# Designing an antibody Fv against a mycobacterial SecDF P1 head subdomain protein

Our target is a SecDF P1 head subdomain domain-containing protein from Mycobacteriaceae.

Target sequence: MVHRFSARGAAAWLGSAGLLAAALCGCQQAHKPAPPTSSTTAPPGTTAPPPPPPPVVKIAPLPVRPVTKSQPTTPAVKCPATDPNAPVKPTDALTTCDIGRTTVYTLGPETTQLGLLRVDPPKALTADYYELTLVLDPPSAAAWAAFTGAHLQDHVAFLRDNMVLEAPIIEQPATSGRIVLTTQTAQSAAQLAQLVGRPG

Starting Fv, with each chain numbered sequentially: VH: EVQLLESGGGLVQPGGSLRLSCAASGFKFSNYDMSWVRQAPGKGLEWVSAIGEFSDQTYYADSVKGRFTISRDNSKNTLYLQMNSLRDEDTAVYYCAKFSQHGHSPFFSDWGQGTLVTVSS VL: DIQMTQSPSSLSASVGDRVTITCQASQDISIFLNWYQQRPGKAPKLLIFEASKLQTGVPSRFSGSGSGTDFTFTISSLQPEDIATYYCQQSKELPFTFGQGTKLEIK

In silico complex, binder last:
């Protein structure tokens, strides 16, 4: 019997809980920290100092909104049209889809925006499953740990361009300073990394 | 601590009906997808039905589709299974199960103790 | 539907032994495989999710590995309380399906 259910259908049937690890763990797996930068004493007078490092591109903050409802897209339940002349404010409720357009979310106002230091290159777990690690800046890591500790089992969504990237339930305090997103192809992992890492 | 407590099982004749209940506590019930899984005596586990956190998303195994209805009342933290047109092959222990998910991988994180349904003439 | 086949169907081992159970899926399920323990007369209990991740509170003697169609569950040093039937379960797609179970006895 040919089965009609796909991996995206599994996420849709579970509503918006498709990426628990992003909120629950905040990357509970022990990841190696970035190597420390070395410092050295400059030699006297005969060579120019090393060139300054290239400018760090500031990554746009990552908005977080509570999920109040979700439902699969159908011919009768479609992704809302956007109106560029009436943008939705952070203080407004938002109805939107995920980036795959498989789920319509009803979201409350933004509860926070997370500052990112970097988005690590995607890591393949298998040929069909990829992790993308987001490294929070230190103030956001502290704020996120406090928020997740106070909001256990709350349903939240991470957004870019008012699209839901992922919408996990917070299963434990996120104390690692990292958020892990998952996706199913190398192409979608690269696209997600570019979208999340967009300059502010 | 997550607790799931099933009730409503019993002896019923073929063609009869039963309604199972599962009282949930120790977690924010309204934020989690829920499921029924059954186990015929001496047999393995069989997924029966699932319901999304918002109750408008329901799924059924082909063996029960059209006869069973899953529902939930989030104000009472209770999951239900209405079983109609019962058959001998529906005889099983019925477990209430809570979903959790990691990435795109769902799993049954917590299980109740089960309630026995016996369908016999 | 995805069929899940466990091997062996039953086994007997001594305390301290390394125990290995395999699970084969009828099609590629990536890493979407879970393992459950069911002690006699009890409800199932989650041990491992996502092929290799231990659920909170599960002893480290339990482990899982594999991807695609072939998966392995291991108890590194068998304990008396590990008497149970063990089930694999795919969560790639509906209907979620279980292996037939592996009954483990101590002897």
């Amino acid at each position: 019997m040919v089965h009609r259910f796909s991996a995206r259908g599994a996420a849709a049937w579970l509503g918006s809980a498709g990426l628990l690890a992003a909120a629950l763990c905040g990357c509970q797996q022990a990841h190696k920290p970035a190597p420390p930068t070395s410092s050295t004493t400059a030699p006297p007078g005969t060579t120019a100092p090393p060139p300054p490092p290239p400018p760090v591109v500031k990554i746009a903050p990552l908005p977080v909104r509570p999920v109040t409802k979700s439902q699969p897209t159908t011919p009768a339940v479609k992704c809302p049209a956007t109106d560029p002349n009436a943008p939705v404010k952070p203080t407004d409720a938002l109805t939107t889809c995920d980036i795959g357009r498989t789920t319509v979310y009803t979201l409350g106002p933004e509860t926070t925006q997370l500052g990112l230091l970097r988005v690590d290159p995607p890591k393949a777990l298998t040929a069909d499953y990829y992790e993308l690690t987001l490294v929070l800046d230190p103030p956001s890591a502290a704020a996120w740990a406090a928020f997740t500790g106070a909001h256990l089992q709350d349903h939240v969504a991470f957004l870019r361009d008012n699209m839901v990237l992922e919408a996990p339930i917070i299963e434990q305090p996120a104390t690692s300073g990292r958020i892990v997103l998952t996706t199913q192809t190398a192409q979608s992992a690269a696209q997600l990394a570019q979208l999340v890492g967009r300059p502010g | 601590e997550v607790q799931l407590l099933e009730s409503g099982g019993g002896l019923v004749q073929p063609g009869g009906s039963l309604r199972l209940s599962c009282a949930a506590s120790g977690f924010k019930f309204s934020n989690y997808d829920m499921s029924w899984v059954r186990q015929a005596p001496g047999k393995g586990l069989e997924w029966v039905s699932a319901i999304g956190e918002f109750s408008d998303q329901t799924y059924y195994a082909d063996s029960v589709k059209g006869r069973f209805t899953i529902s939930r009342d989030n104000s009472k933290n209770t999951l239900y299974l209405q079983m109609n047109s019962l058959r001998d092959e529906d005889t099983a222990v019925y477990y209430c199960a809570k979903f959790s998910q990691h990435g795109h991988s769902p799993f049954f994180s917590d299980w109740g103790q089960g309630t026995l349904v016996t369908v016999s003439s | 539907d995805i069929q899940m086949t466990q091997s062996p169907s039953s086994l007997s081992a001594s305390v301290g032994d390394r125990v290995t159970i395999t699970c084969q899926a009828s099609q590629d399920i990536s890493i979407f495989l879970n393992w459950y323990q069911q002690r006699p007369g009890k409800a199932p209990k989650l041990l491992i999710f996502e092929a290799s991740k231990l659920q909170t509170g599960v002893p480290s003697r339990f482990s899982g590995s594999g991807s695609g169609t072939d998966f392995t569950f291991t108890i590194s040093s068998l304990q008396p309380e590990d008497i149970a039937t063990y089930y694999c379960q795919q969560s790639k797609e509906l209907p979620f399906t279980f292996g037939q179970g592996t009954k483990l006895e101590i002897k």

Every structure and binding outcome here comes from prediction, and none has been measured.

## The rim of the interface

Our first step is VH S100E with VL K92Y/F96M, and its predicted effect on binding is strongly unfavorable. In the template, our best design so far, VH S100 grazes the target's E171, VL K92 grazes the target's F5, and VL F96 has no steady partner. The variant cannot be placed reliably, so we have no new contacts to inspect. A glutamate beside E171 could bring charge repulsion, though we cannot separate that from the other replacements.

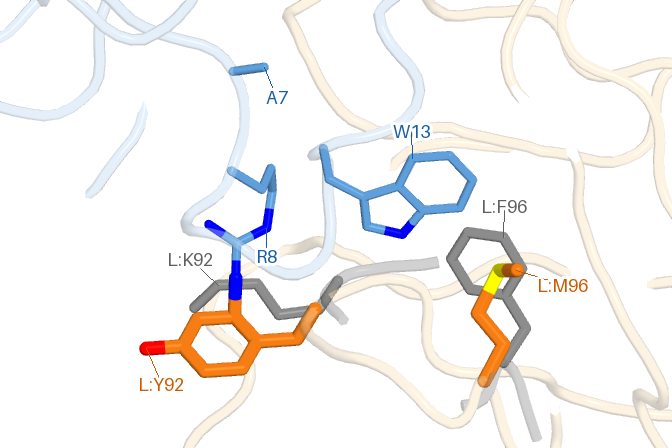
VL K92Y/F96M near the target's A7, R8 and W13, with old side chains in gray, new ones in orange and target residues in blue. Only one of the repeated predictions is pictured each time, with dashes for its possible hydrogen bonds; only those that persist from model to model count as bonds in the text.

Think of the next step, VH D33S/Y59L with VL S30D, as a large downgrade to predicted binding. Neither VH residue has a steady contact in the template, but VL S30 hydrogen-bonds to the target's T126. Again, no dependable pose emerges. Aspartate cannot donate a hydrogen bond as a serine hydroxyl does, and it may bring unwelcome negative charge toward the target's D128.

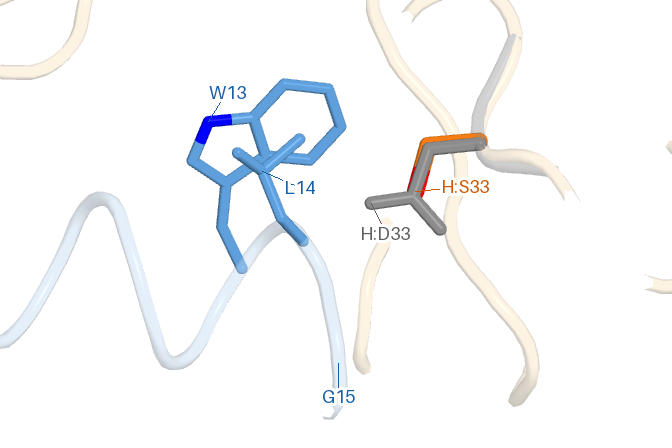
VH D33S, laid onto the template's pose, near the target's W13, L14 and G15.

## Around the aromatic residues

VH Y32T/F54L greatly weakens modelled binding. Look at what these rings do in the template. VH Y32 lies against the target's Q153, I169 and E171 and hydrogen-bonds to E171, while VH F54 covers the target's strand from T68 to S70. The variant finds no convincing placement. Both new side chains are smaller and neither is flat, so lost surface contact is a plausible cause.

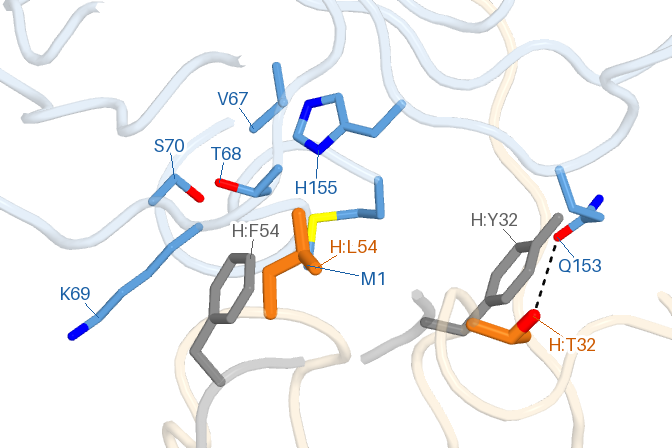
VH Y32T/F54L with target residues including V67 to S70, Q153 and H155.

VH F29V/P106M with VL F32Y seems, in the prediction, to diminish affinity sharply. Of the original residues, only VL F32 steadily touches the target, resting against its Y129. Tyrosine keeps that ring, so the old contacts offer little explanation, and the new pose is too uncertain to read. The VH replacements might disturb the loops from within, since one shrinks a large hydrophobic residue and the other removes a rigid proline.

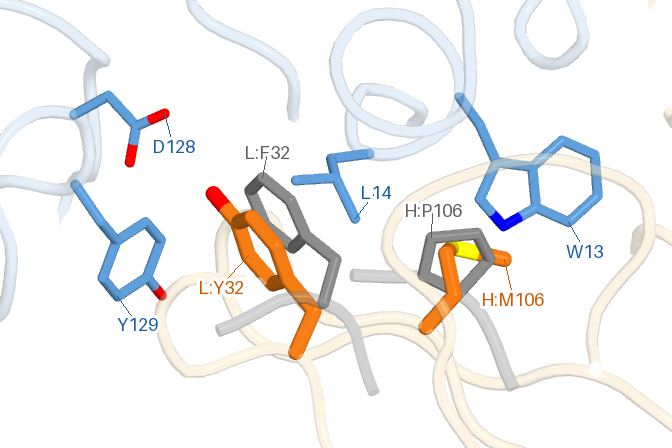
VH P106M and VL F32Y with the target's W13, L14, D128 and Y129.

The variant carrying VH Y59M and VL E93I, set against the template, is predicted to be a roughly equivalent binder. VH 59 goes from having no steady partner to leaning on the target's W13, and VL 93 trades a glancing touch of the target's F5 for one of S6. As the pose shifts, VH Q57 reaches the target's W13, VL F96 reaches its L14, and VL K92 forms a salt bridge with its D128. Notice that added contacts need not add up to a better design. We keep the template.

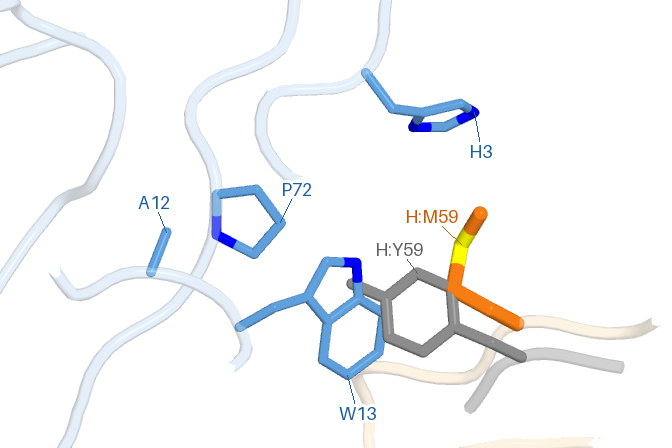
VH Y59M with the target's H3, A12, W13 and P72.

For VH Y32F/Y59D with VL E50D, the computed verdict against this target is strongly unfavorable. Phenylalanine keeps the ring at VH 32 but lacks the hydroxyl that bonds to the target's E171. VH Y59 has no steady contact to lose, and VL E50 only brushes the target's Y129. It is tempting to blame the missing hydroxyl, but with simultaneous replacements and no trustworthy pose, that remains an inference.

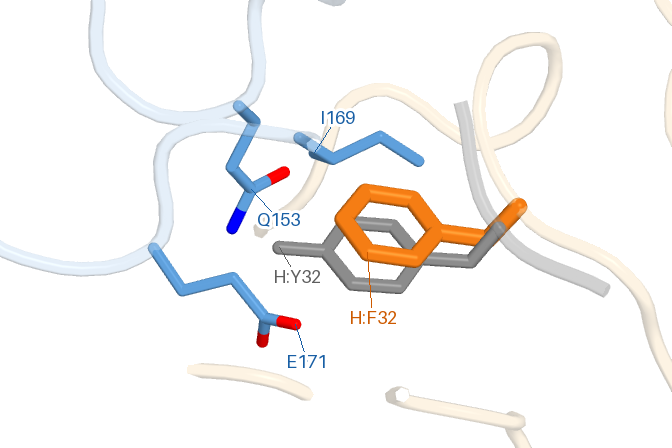
VH Y32F with the target's Q153, I169 and E171.

## The heavy-chain loops

Next comes VH G52P/H104L, and its predicted effect is favorable for binding. VH H104 sits against the target's Y129 and T182, with a backbone hydrogen bond to Y129. Leucine keeps all of this and, in a shifted pose, also reaches the target's R4, T183 and Q184. VH D56 now meets the target's Q71.

Why might leucine suit this spot? The hydrogen bond needs only the backbone, leaving a nonpolar side chain free to fit against the tyrosine ring and the threonines. VH 52 has no steady contact before or after, though proline may stiffen CDR-H2. We cannot divide the credit, and both replacements enter the template.

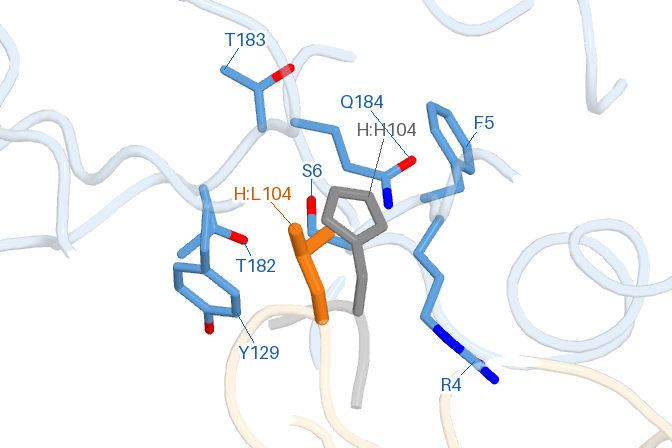
VH H104L with the target's R4 to S6, Y129 and T182 to Q184.

Think of VH Y32W/D56E as a major downgrade to expected binding, with no settled pose. Tryptophan is bulkier than tyrosine and has no hydroxyl to offer the target's E171, while glutamate lengthens the side chain that touches the target's Q71. Threonine, phenylalanine and tryptophan at VH 32 have now all appeared in much poorer variants. That suggests tyrosine's particular shape and hydroxyl matter, although it is never replaced alone.

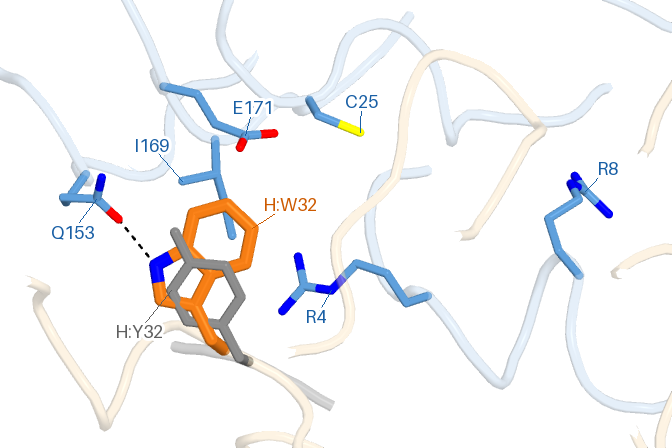
VH Y32W with target residues including Q153, I169 and E171.

VH S55T/S100R/P106K improves predicted binding. Where serine at VH 100 only skims the target's E171, arginine lies along it and forms a salt bridge. Recall that glutamate here belongs to a much poorer variant, so both results fit a preference for positive charge.

The pose also shifts. VH 106 moves from the target's R4 to its W13, where lysine's long carbon chain can rest on the indole ring. VH 55, previously without a partner, lightly touches the target's P72, and VL E50 settles against the target's Y129. The salt bridge is the most obvious explanation, though it is not isolated. We carry all three replacements forward.

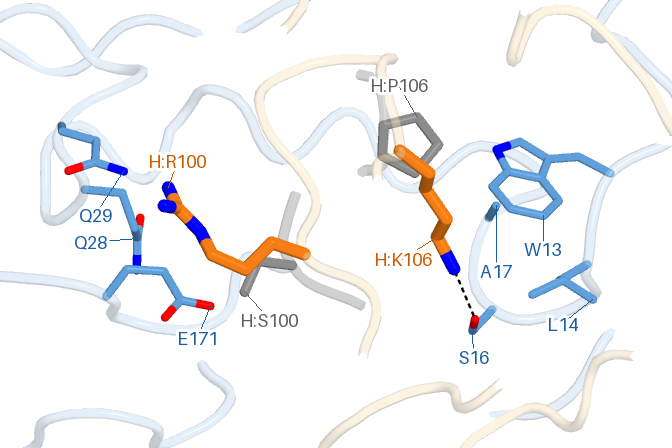
VH S100R/P106K with target residues including W13, L14 and E171.

## Facing the target's Y129 and Q153

VL F32R/Q55M/F96Y seems to cut modelled affinity severely. VL Q55 and F96 have no steady contacts in the template, whereas VL F32 lies against the target's Y129. The variant's position is unresolved. Arginine may be a poor stand-in for that ring, but tyrosine here also appears in a much poorer variant. If this position is responsible, being aromatic is not enough.

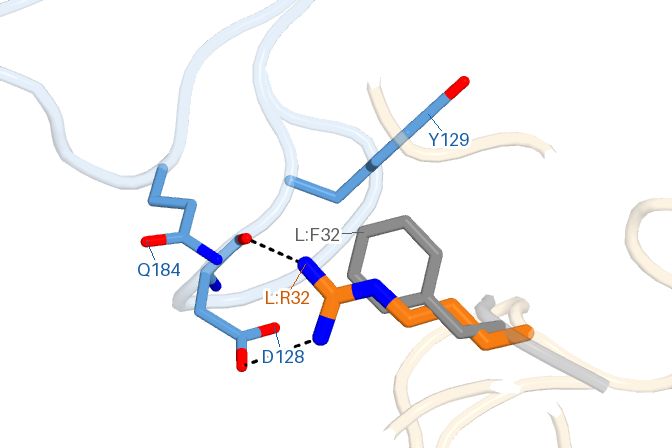
VL F32R with the target's D128, Y129 and Q184.

The variant with VH K28H/F54S and VL E50F, set against the template, is a far weaker predicted binder and cannot be placed with any certainty. There is a lot to lose here. VH K28 hydrogen-bonds to the target's L152 backbone, contacts Q153 and bonds to it through its own backbone, and forms a salt bridge with D154. Histidine is shorter and mostly uncharged. Serine can hardly cover the target's V67 to S70 as VH F54 does, and phenylalanine cannot keep the hydrogen bond from VL E50 to the target's Y129. Any of these could account for the drop.

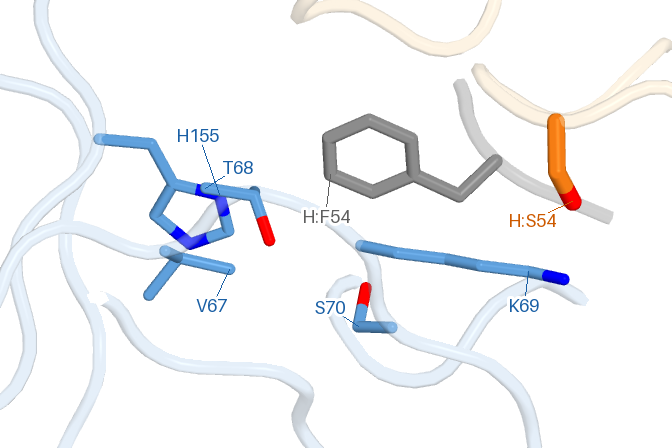
VH F54S with the target's V67 to S70 and H155.

For VH N31H/S105F, the computed verdict is unfavorable, though less drastically so. Histidine at VH 31 preserves the hydrogen bond to the target's Q153 backbone. At VH 105, phenylalanine presses against the target's Y129, which serine only brushes. But the pose shifts: VH L104 loses its backbone bond to Y129 and its contact with the target's T182, and VL F32 loses Y129 too. The new ring appears to gain its contact at its neighbors' expense, so the template stays.

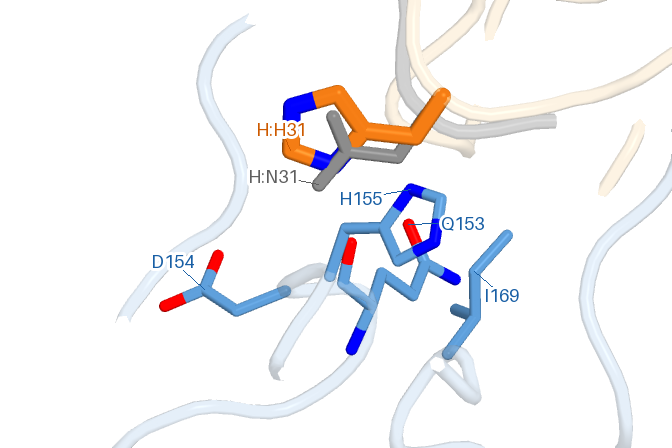
VH N31H with the target's Q153, D154, H155 and I169.

## The light chain beside the target's D128

Now take VL I31L/K92R/L94V, whose predicted effect is favorable for binding. Isoleucine at VL 31 touches only the target's Y129, while leucine, branching farther from the backbone, also reaches L125 and T126. At VL 92, lysine's faint contact with the target's A11 and D128 gives way to an arginine salt bridge with D128. VL 94, without a steady partner in the template, now meets the target's W13. In the shifted pose, VL S30 gains a hydrogen bond to the target's D128. Closer shape and charge matching probably both contribute, and this set becomes the template.

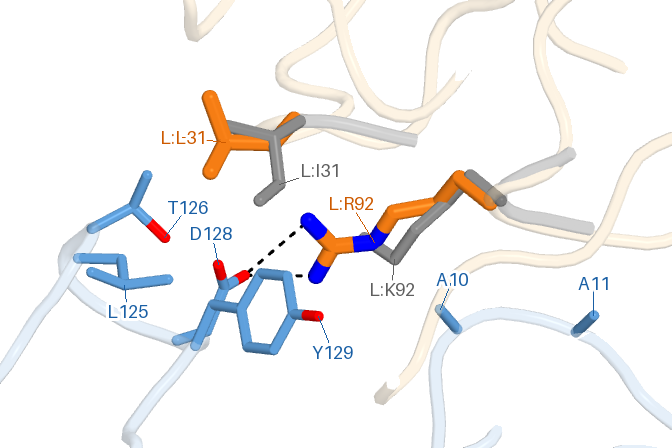
VL I31L/K92R with the target's A10, A11, L125, T126, D128 and Y129.

Think of VH S105G with VL S30I/L31W as a steep downgrade to predicted binding, leaving no credible pose. Isoleucine cannot make the hydrogen bonds from VL S30 to the target's T126 and D128. Tryptophan may be too large for the place VL L31 occupies against the target's L125, T126 and Y129. Glycine at VH 105 gives up only a light touch of that Y129, but could loosen CDR-H3. We keep the template.

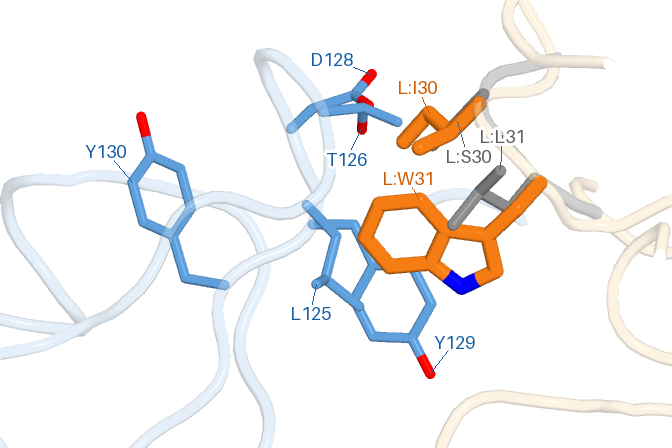
VL S30I/L31W, laid onto the template's pose, with the target's L125, T126 and D128 to Y130.

## What this target wants

The best design carries VH G52P/S55T/S100R/H104L/P106K and VL I31L/K92R/L94V. It is predicted to bind far better than the start, with a confidently modelled interface.

Its sequence is: VH: EVQLLESGGGLVQPGGSLRLSCAASGFKFSNYDMSWVRQAPGKGLEWVSAIPEFTDQTYYADSVKGRFTISRDNSKNTLYLQMNSLRDEDTAVYYCAKFRQHGLSKFFSDWGQGTLVTVSS VL: DIQMTQSPSSLSASVGDRVTITCQASQDISLFLNWYQQRPGKAPKLLIFEASKLQTGVPSRFSGSGSGTDFTFTISSLQPEDIATYYCQQSREVPFTFGQGTKLEIK

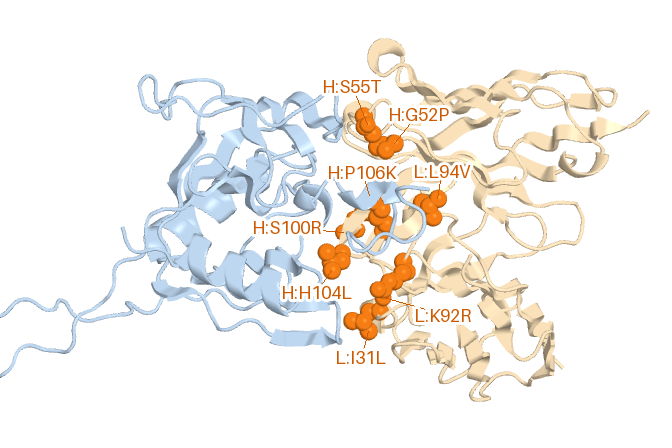
The whole final complex, with the target in pale blue, the binder in pale orange and side chains that differ from the start as orange spheres.

The predictions favor positive side chains facing the target's acids: VH K28 at D154, VH R100 at E171 and VL R92 at D128. They favor tyrosine at VH 32 for its ring and its bond to the target's E171, phenylalanine at VH 54 along the target's V67 to S70, and a small hydroxyl side chain at VL 30.

Around the target's Y129, they favor leucines at VH 104 and VL 31, phenylalanine at VL 32 and a hydrogen-bonding glutamate at VL 50. The target's W13 ends up surrounded by VH D33, A50, P52, Y59, F99 and K106 and VL V94 and F96, though contacts with that end of the target vary between poses.

Since replacements always come in groups, these preferences are inferences. With that caution, the predictions favor avoiding acids at VH 100 and VL 30, any departure from tyrosine at VH 32, smaller residues at VH 54, and bulky rings at VH 105 or VL 31 that could crowd the target's Y129.